# Fitting a nanobody to a bacterial DUF4911 protein

The nanobody covers a patch of a bacterial DUF4911 domain-containing protein where a largely acidic helix lies beside a β-strand. Arginines and hydrophobic side chains share this surface.

Target sequence: MPVPLPTIDDDALVWRRIRVPERDVGFVRGVLEASEGLACMFAEKGGDLMLVSPSSQEQRLDEVIDDLRVELGAIVTERGANGGRKREPSSDGHA

Starting nanobody: QVQLQESGGGLVQAGGSLRLSCAASEHTSILSSGGWFRQAPGKEREFVAAILEIDGSTYYADSVKGRFTISRDNAKRTQYLQMSSLKPEDTAVYYCAADILEAVLLNEDDYEYWGQGTQVTVSS

Predicted complex (target, then binder):
Amino acid sequence: MPVPLPTIDDDALVWRRIRVPERDVGFVRGVLEASEGLACMFAEKGGDLMLVSPSSQEQRLDEVIDDLRVELGAIVTERGANGGRKREPSSDGHA
Amino acid sequence: QVQLQESGGGLVQAGGSLRLSCAASEHTSILSSGGWFRQAPGKEREFVAAILEIDGSTYYADSVKGRFTISRDNAKRTQYLQMSSLKPEDTAVYYCAADILEAVLLNEDDYEYWGQGTQVTVSS
């Protein structure tokens, strides 16, 4: 019996927390929707957004976020990766 | 895609000056945070300088304070390291680094994007 392939290693995600002006949240959503497969957006109060993307899309995501920084003043307040092999053991083991 | 390319390395006599450049290939800017690191033969890569674009905050390793200056030209999407009063111990491969996080970043593990490095050799 073939085991289901690990078709997506879900532990291969990257995430970015950004802050934008509240009035711009709809614009950011539109940009991400136009960028099929780039990221999922989770909004909290105001303009506090969490963007989650496959690690294979990390560079594209960061390019888009940098455009949002230049155009809207978006601020990246946190970033990281979830699951699997992050690039550095030292980044995950020190608590 | 974000790619960084260093240039400006070379051979220079002790006491001389050299300016390194780091250009981003895909953006009008080179991300929020920038850094320079260096690695001498047989040594670990070490921090040299960091800059945060939004307010121009900079930080330097003690070994280069007063001699090196990190700067940026956002119109050219370029980051610079101006090196002066060079010493033989400054001989190393110098690496440009950048990250999207809005902070001054001092550790190599803080940076996502790296250049390939440029050799600086300071002869006595």

Every structure and outcome here is computed, and none has been tested in the laboratory. Numbering is sequential along each chain and follows no antibody scheme. Each candidate makes changes to the working design, the best nanobody so far, and is compared with it.

## 1. What does Leu101→Ile do?

Prediction: It scores far below the starting design. In the binder's CDR3 loop, Leu101 lies along target strand residues Val76, Thr77, Glu78 and Arg79. Isoleucine only moves the side-chain branch nearer the backbone, yet the nanobody can no longer be placed reliably. The contacts do not explain so large an effect.

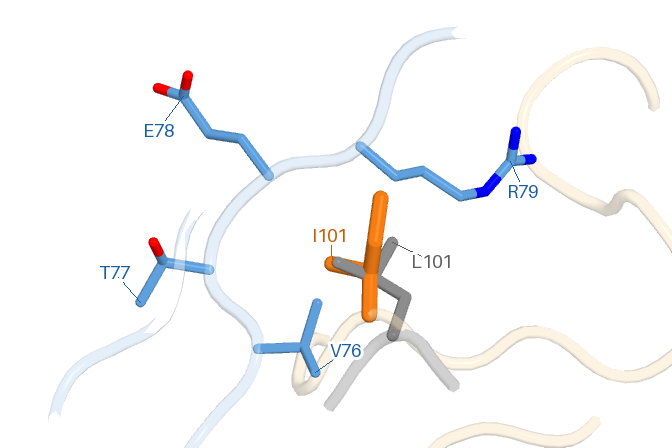
Leu101→Ile, with the old side chain gray, the new one orange, and target Val76, Thr77, Glu78 and Arg79 blue. Dashes in these pictures mark polar contacts in a single prediction; the text counts only contacts that most of the models share.

## 2. How does Leu31→Glu + Ser32→Leu + Glu112→Thr fare?

Prediction: The modelled interface deteriorates sharply, leaving no dependable pose. The candidate puts a negative charge where Leu31 touched target Asp66. It also gives up Ser32's hydrogen bond to target Arg69 and Glu112's salt bridge to target Arg87. Any of these could contribute.

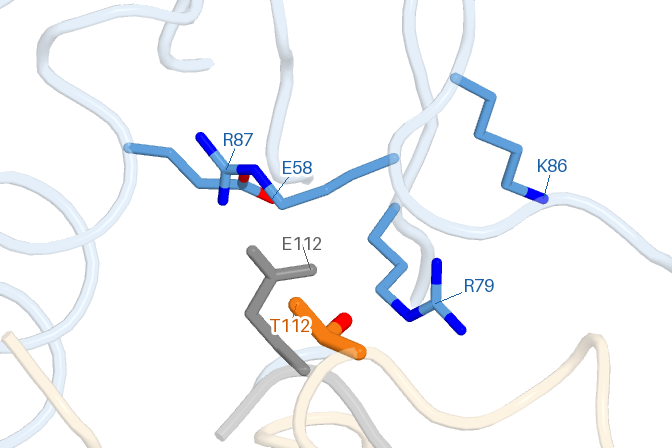
Glu112→Thr beside target Glu58, Arg79, Lys86 and Arg87.

## 3. What follows from Ser29→Glu + Leu105→Val + Asp109→Glu?

Prediction: This set is expected to destabilize the complex greatly, and no clear binding mode emerges. Ser29 in CDR1 hydrogen-bonded to target Asp66 and Arg69, whereas binder Leu105 only grazed target Arg79 and binder Asp109 had no lasting contact. A longer, acidic side chain near Asp66 is a plausible cause, though not an isolated one.

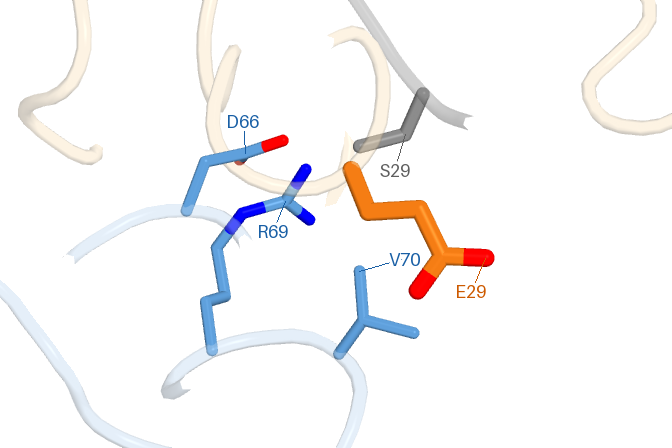
Ser29→Glu laid onto the earlier pose, near target Asp66, Arg69 and Val70.

## 4. What about Thr28→Arg + Asp99→Gly + Ile100→Gln?

Prediction: The candidate scores far below the working design and finds no convincing position. Binder Thr28 had no regular partner, but Asp99 formed a salt bridge with target Arg79, and Ile100 rested against target Asp62, Ile65 and Val76. Losing a charge pair and hydrophobic packing together may unseat CDR3.

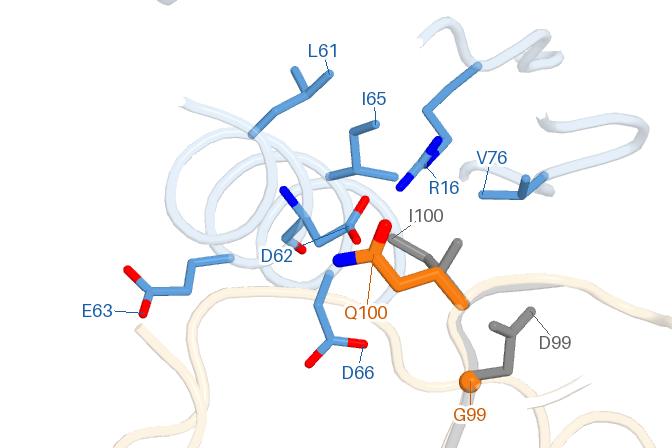
Ile100→Gln + Asp99→Gly laid onto the earlier pose, near target Asp62, Ile65 and Val76.

## 5. How does Leu31→Ala + Ile100→Leu + Asp109→Thr compare?

Prediction: The modelled interface deteriorates severely, and placement becomes uncertain. Alanine shortens the side chain that met target Asp66, while leucine reshapes the one against target Ile65 and Val76. Binder Asp109 had no steady contact, so altered packing seems the likelier explanation.

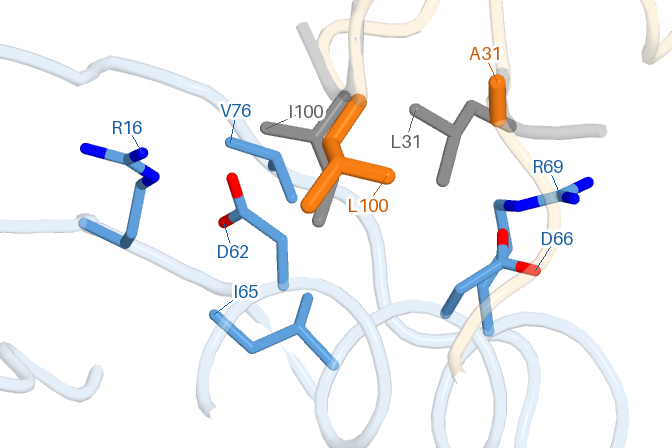
Ile100→Leu + Leu31→Ala overlaid on the earlier pose, with target Ile65, Asp66 and Val76.

## 6. What comes of Glu53→Leu + Leu101→Ile + Glu102→Asp?

Prediction: The candidate scores above the starting design and becomes the working design, carrying all three changes forward. Position 53 in CDR2 loses its salt bridge to target Arg69, and Asp102 in CDR3 now forms one. Asp102 keeps the packing against target Ile75 and the backbone pairing with target Val76, and adds another hydrogen bond to that backbone. Ile101 touches target Glu78 and Arg79.

The pose shifts. Binder Ile100 gains contact with target Arg16 and a backbone hydrogen bond to target Arg69, and Asp99 settles against target Arg79. Framework residues Gln1 and Val2 lose their contacts with the target helix. The shorter aspartate may seat CDR3 better, although no change can be credited alone. Ile101 fared badly by itself, so its effect appears to depend on context.

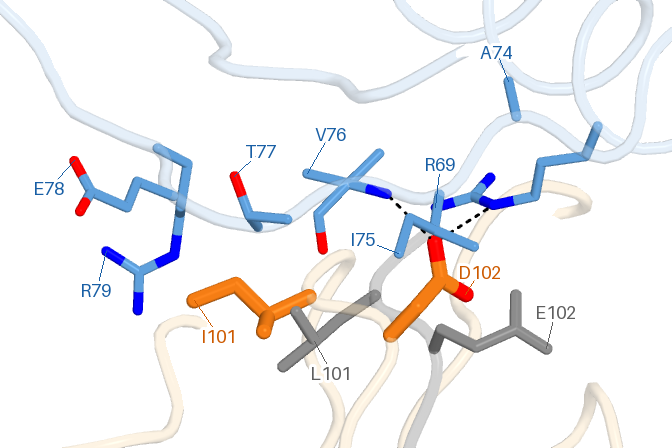
Leu101→Ile + Glu102→Asp beside target Arg69 and Ala74 through Arg79.

## 7. What does Ser29→Arg + Asp109→Leu + Tyr111→Asp do?

Prediction: These changes are predicted to destabilize the complex strongly, with no reliable pose remaining. Ser29 only brushed target Asp66, Tyr111 only brushed target Arg79, and binder Asp109 had no consistent partner. Such light contacts do not account for the result; altered loop shape is one possibility.

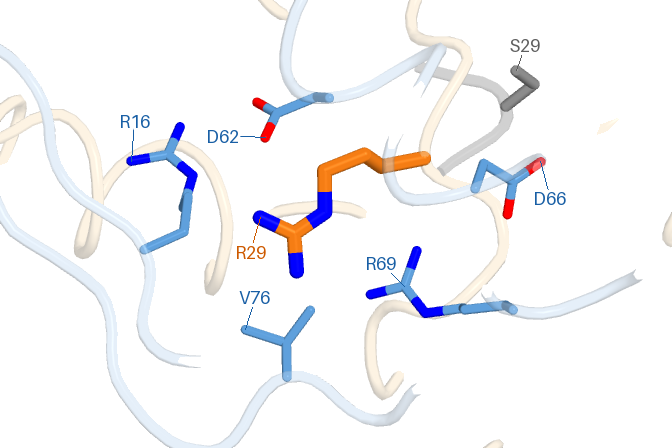
Ser29→Arg overlaid on the earlier pose, near target Asp62, Asp66 and Arg69.

## 8. How does Ile30→Ser fare?

Prediction: It scores about level with the working design and is not kept. Ile30 in CDR1 leans on target Asp66. Serine maintains that contact and adds a hydrogen bond as the pose shifts, perhaps making up for its smaller surface.

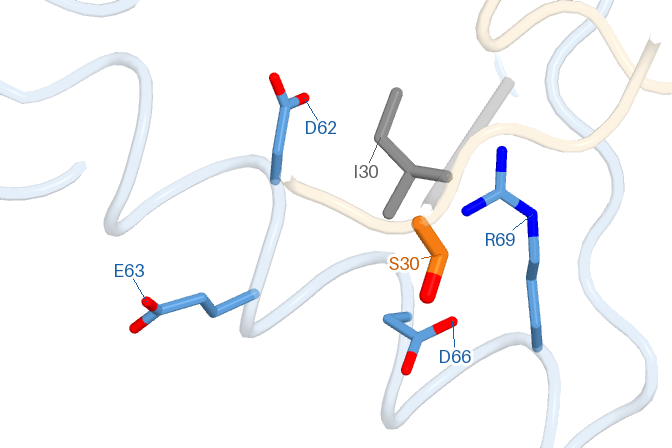
Ile30→Ser beside target Asp62, Glu63, Asp66 and Arg69.

## 9. What is the effect of Ile54→Val?

Prediction: The modelled interface is essentially unchanged, and Ile54 stays. This CDR2 residue just reaches target Ile75, while the shorter valine makes no lasting contact. That glancing touch seems to contribute little.

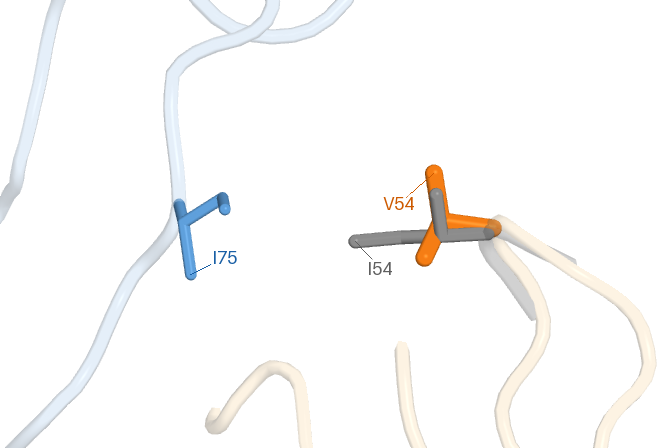
Ile54→Val near target Ile75.

## 10. What about Ile101→Val?

Prediction: The two designs score about the same, so Ile101 remains. Valine still meets target Glu78 and Arg79 and also touches Thr77. Both side chains are hydrophobic and β-branched, which may let them sit similarly on the strand.

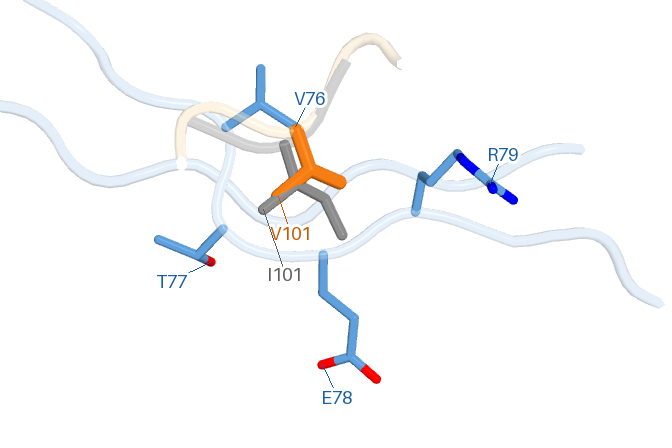
Ile101→Val against target Val76 through Arg79.

## 11. What follows from Ile30→Pro + Ile100→Leu + Glu112→Asp?

Prediction: The candidate scores far below the working design and cannot be positioned with confidence. Proline constrains the CDR1 backbone by target Asp66, and leucine alters the shape that fitted target Arg16, Val76 and Arg79. Aspartate shortens the side chain that bridged to Arg79. Their effects cannot be separated.

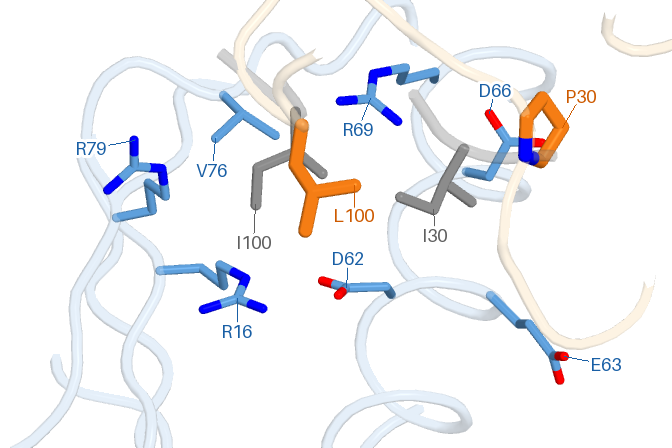
Ile100→Leu + Ile30→Pro laid onto the earlier pose, with target Arg16, Asp66, Val76 and Arg79.

## 12. How does Ser32→His compare?

Prediction: It scores below the working design. Like serine, histidine at this CDR1 position hydrogen-bonds to target Arg69, and it also presses against that residue as the pose shifts. The added contact brings no benefit, possibly because accommodating the ring disturbs the fit nearby.

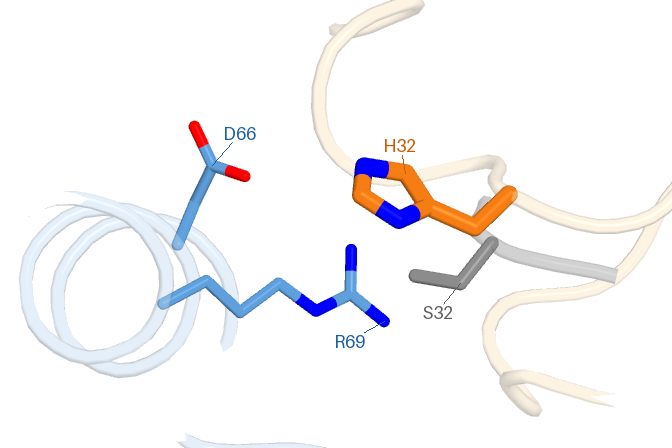
Ser32→His beside target Asp66 and Arg69.

## 13. What does Ile100→Trp do?

Prediction: The modelled interface deteriorates drastically, with no trustworthy pose. Ile100 nestles among target Arg16, Val76 and Arg79 while its backbone hydrogen-bonds to target Arg69. Tryptophan is hydrophobic too, but probably too bulky for this space.

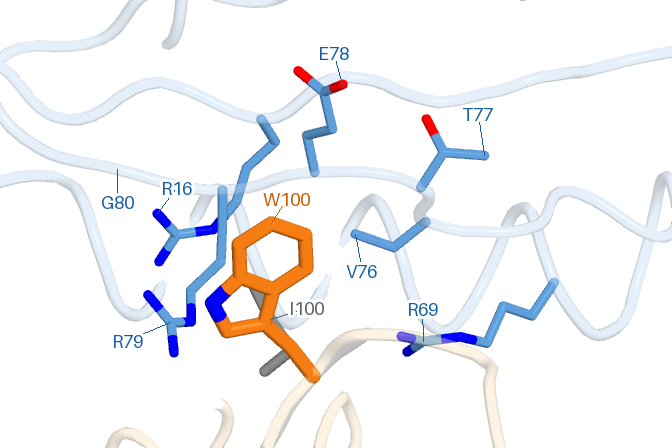
Ile100→Trp overlaid on the earlier pose, among target Arg16, Arg69, Val76 and Arg79.

## 14. What comes of Asp99→Tyr + Ile101→Leu + Tyr113→Phe?

Prediction: The combination is expected to destabilize the complex severely, leaving its arrangement unresolved. Tyrosine cannot replace Asp99's salt bridge to target Arg79, and leucine changes the branching against target Glu78 and Arg79. Tyr113 only skimmed target Glu58. The lost charge pair is a reasonable but unproven suspect.

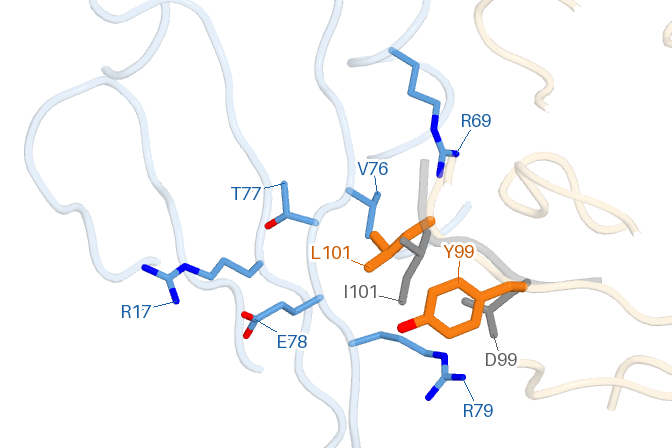
Ile101→Leu + Asp99→Tyr laid onto the earlier pose, near target Val76 through Arg79.

## 15. How does Ile30→Ser + Ile54→Arg + Ile101→Val fare?

Prediction: It scores far below the working design, without a credible pose. Ser30, by target Asp66, and Val101, on the target strand, were each tolerated alone. Suspicion therefore falls on the long, charged Arg54 near hydrophobic target Ile75, although the combination itself could be responsible.

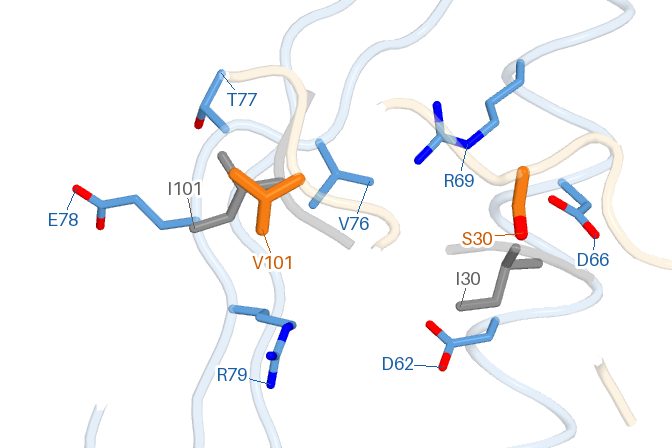
Ile101→Val + Ile30→Ser with target Asp66, Arg69, Glu78 and Arg79.

## 16. What about His27→Gln + Ile30→His + Ile100→Arg?

Prediction: The modelled interface deteriorates greatly, and no placement is convincing. In CDR1, His27 rested on target Gln59 and Ile30 on target Asp66. Arg100 would bring positive charge near target Arg16 and Arg79, so repulsion may add to any disturbance of those helix contacts.

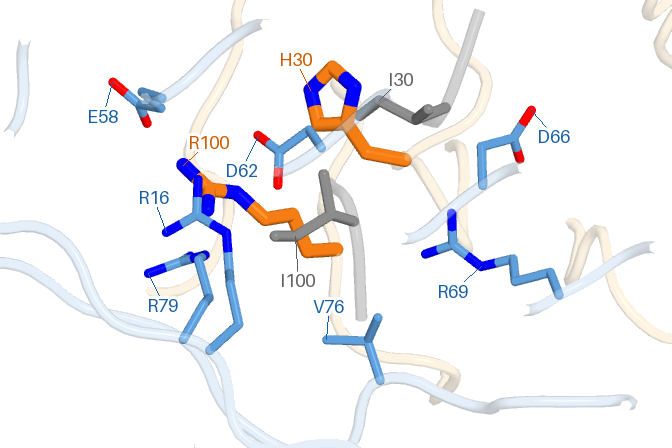
Ile100→Arg + Ile30→His overlaid on the earlier pose, with target Arg16, Asp66, Val76 and Arg79.

## 17. What is the effect of Ile30→Tyr + Ile54→Val + Asp102→Tyr?

Prediction: The candidate scores far below the working design. Tyr30 still contacts target Asp66, and Val54, harmless alone, has no steady partner. Tyr102 keeps the packing on target Ile75 and backbone pairing with Val76, but loses the extra hydrogen bond and the salt bridge to target Arg69.

In the shifted pose, binder Ser29 gains a hydrogen bond to target Asp66, while binder Ser32 and Ile100 lose theirs to Arg69. This suggests that the network around that arginine matters.

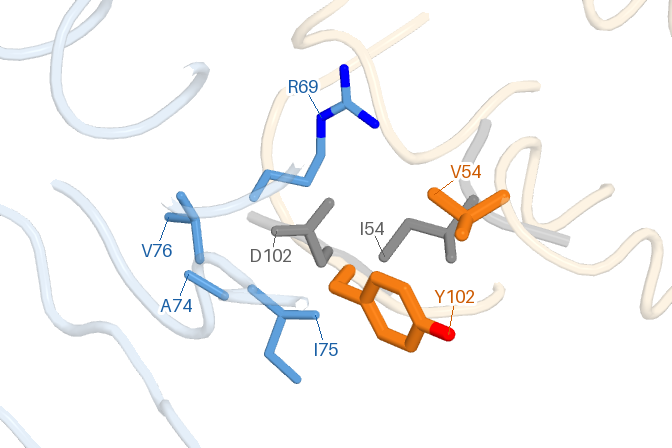
Asp102→Tyr + Ile54→Val beside target Arg69, Ala74, Ile75 and Val76.

## 18. How does Ser32→Ala compare?

Prediction: This change is predicted to stabilize the complex and joins the working design. Alanine gives up serine's hydrogen bond and scarcely reaches target Arg69. Binder Ile30, however, now packs against Arg69 and makes a backbone hydrogen bond to target Asp66. Given the decline with histidine, a small side chain here probably lets CDR1 settle against the helix.

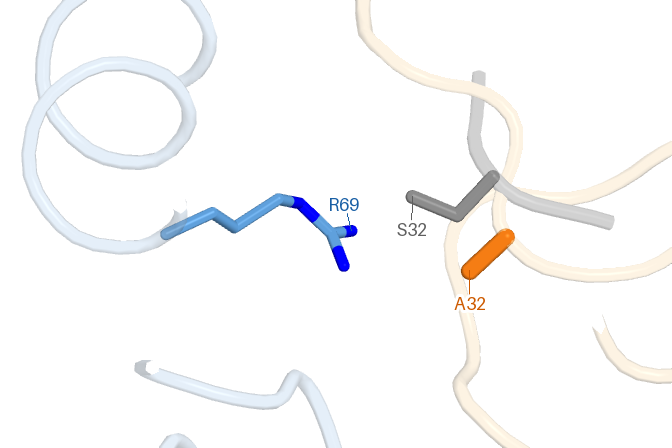
Ser32→Ala beside target Arg69.

## The resulting design

Candidate 18 is the best overall, carrying Ser32→Ala + Glu53→Leu + Leu101→Ile + Glu102→Asp. It scores far above the start, and its interface is predicted with moderate confidence.

Final nanobody: QVQLQESGGGLVQAGGSLRLSCAASEHTSILASGGWFRQAPGKEREFVAAILLIDGSTYYADSVKGRFTISRDNAKRTQYLQMSSLKPEDTAVYYCAADIIDAVLLNEDDYEYWGQGTQVTVSS

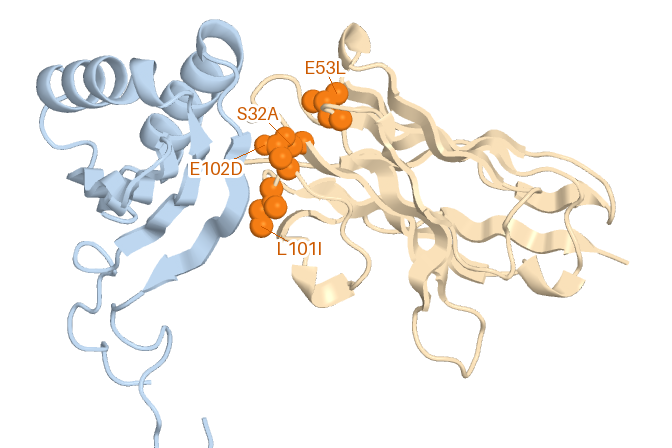
The whole final complex, with the target pale blue, the binder pale orange and side chains that differ from the start as orange spheres.

## What this target wants from a binder

The predictions favor a CDR3 that pairs with the target strand and offers acidic side chains to nearby arginines. Binder Asp102 engages target Arg69 and the Val76 backbone, while binder Asp99, Glu112 and the Asp110 backbone hold target Arg79. Compact hydrophobic residues supply the packing: isoleucine at 100 against target Arg16, Val76 and Arg79, and isoleucine or valine at 101 in the shifted pose.

In CDR1, they favor alanine at 32, with Ile30 against target Asp66 and Arg69. Serine was also tolerated at 30 as a single change.

They argue against bulk at binder positions 32 and 100. Removing the acids at 99 or 102, or adding charge at 29, 54 or 100, also looks unfavorable, although those changes were tried only in combinations.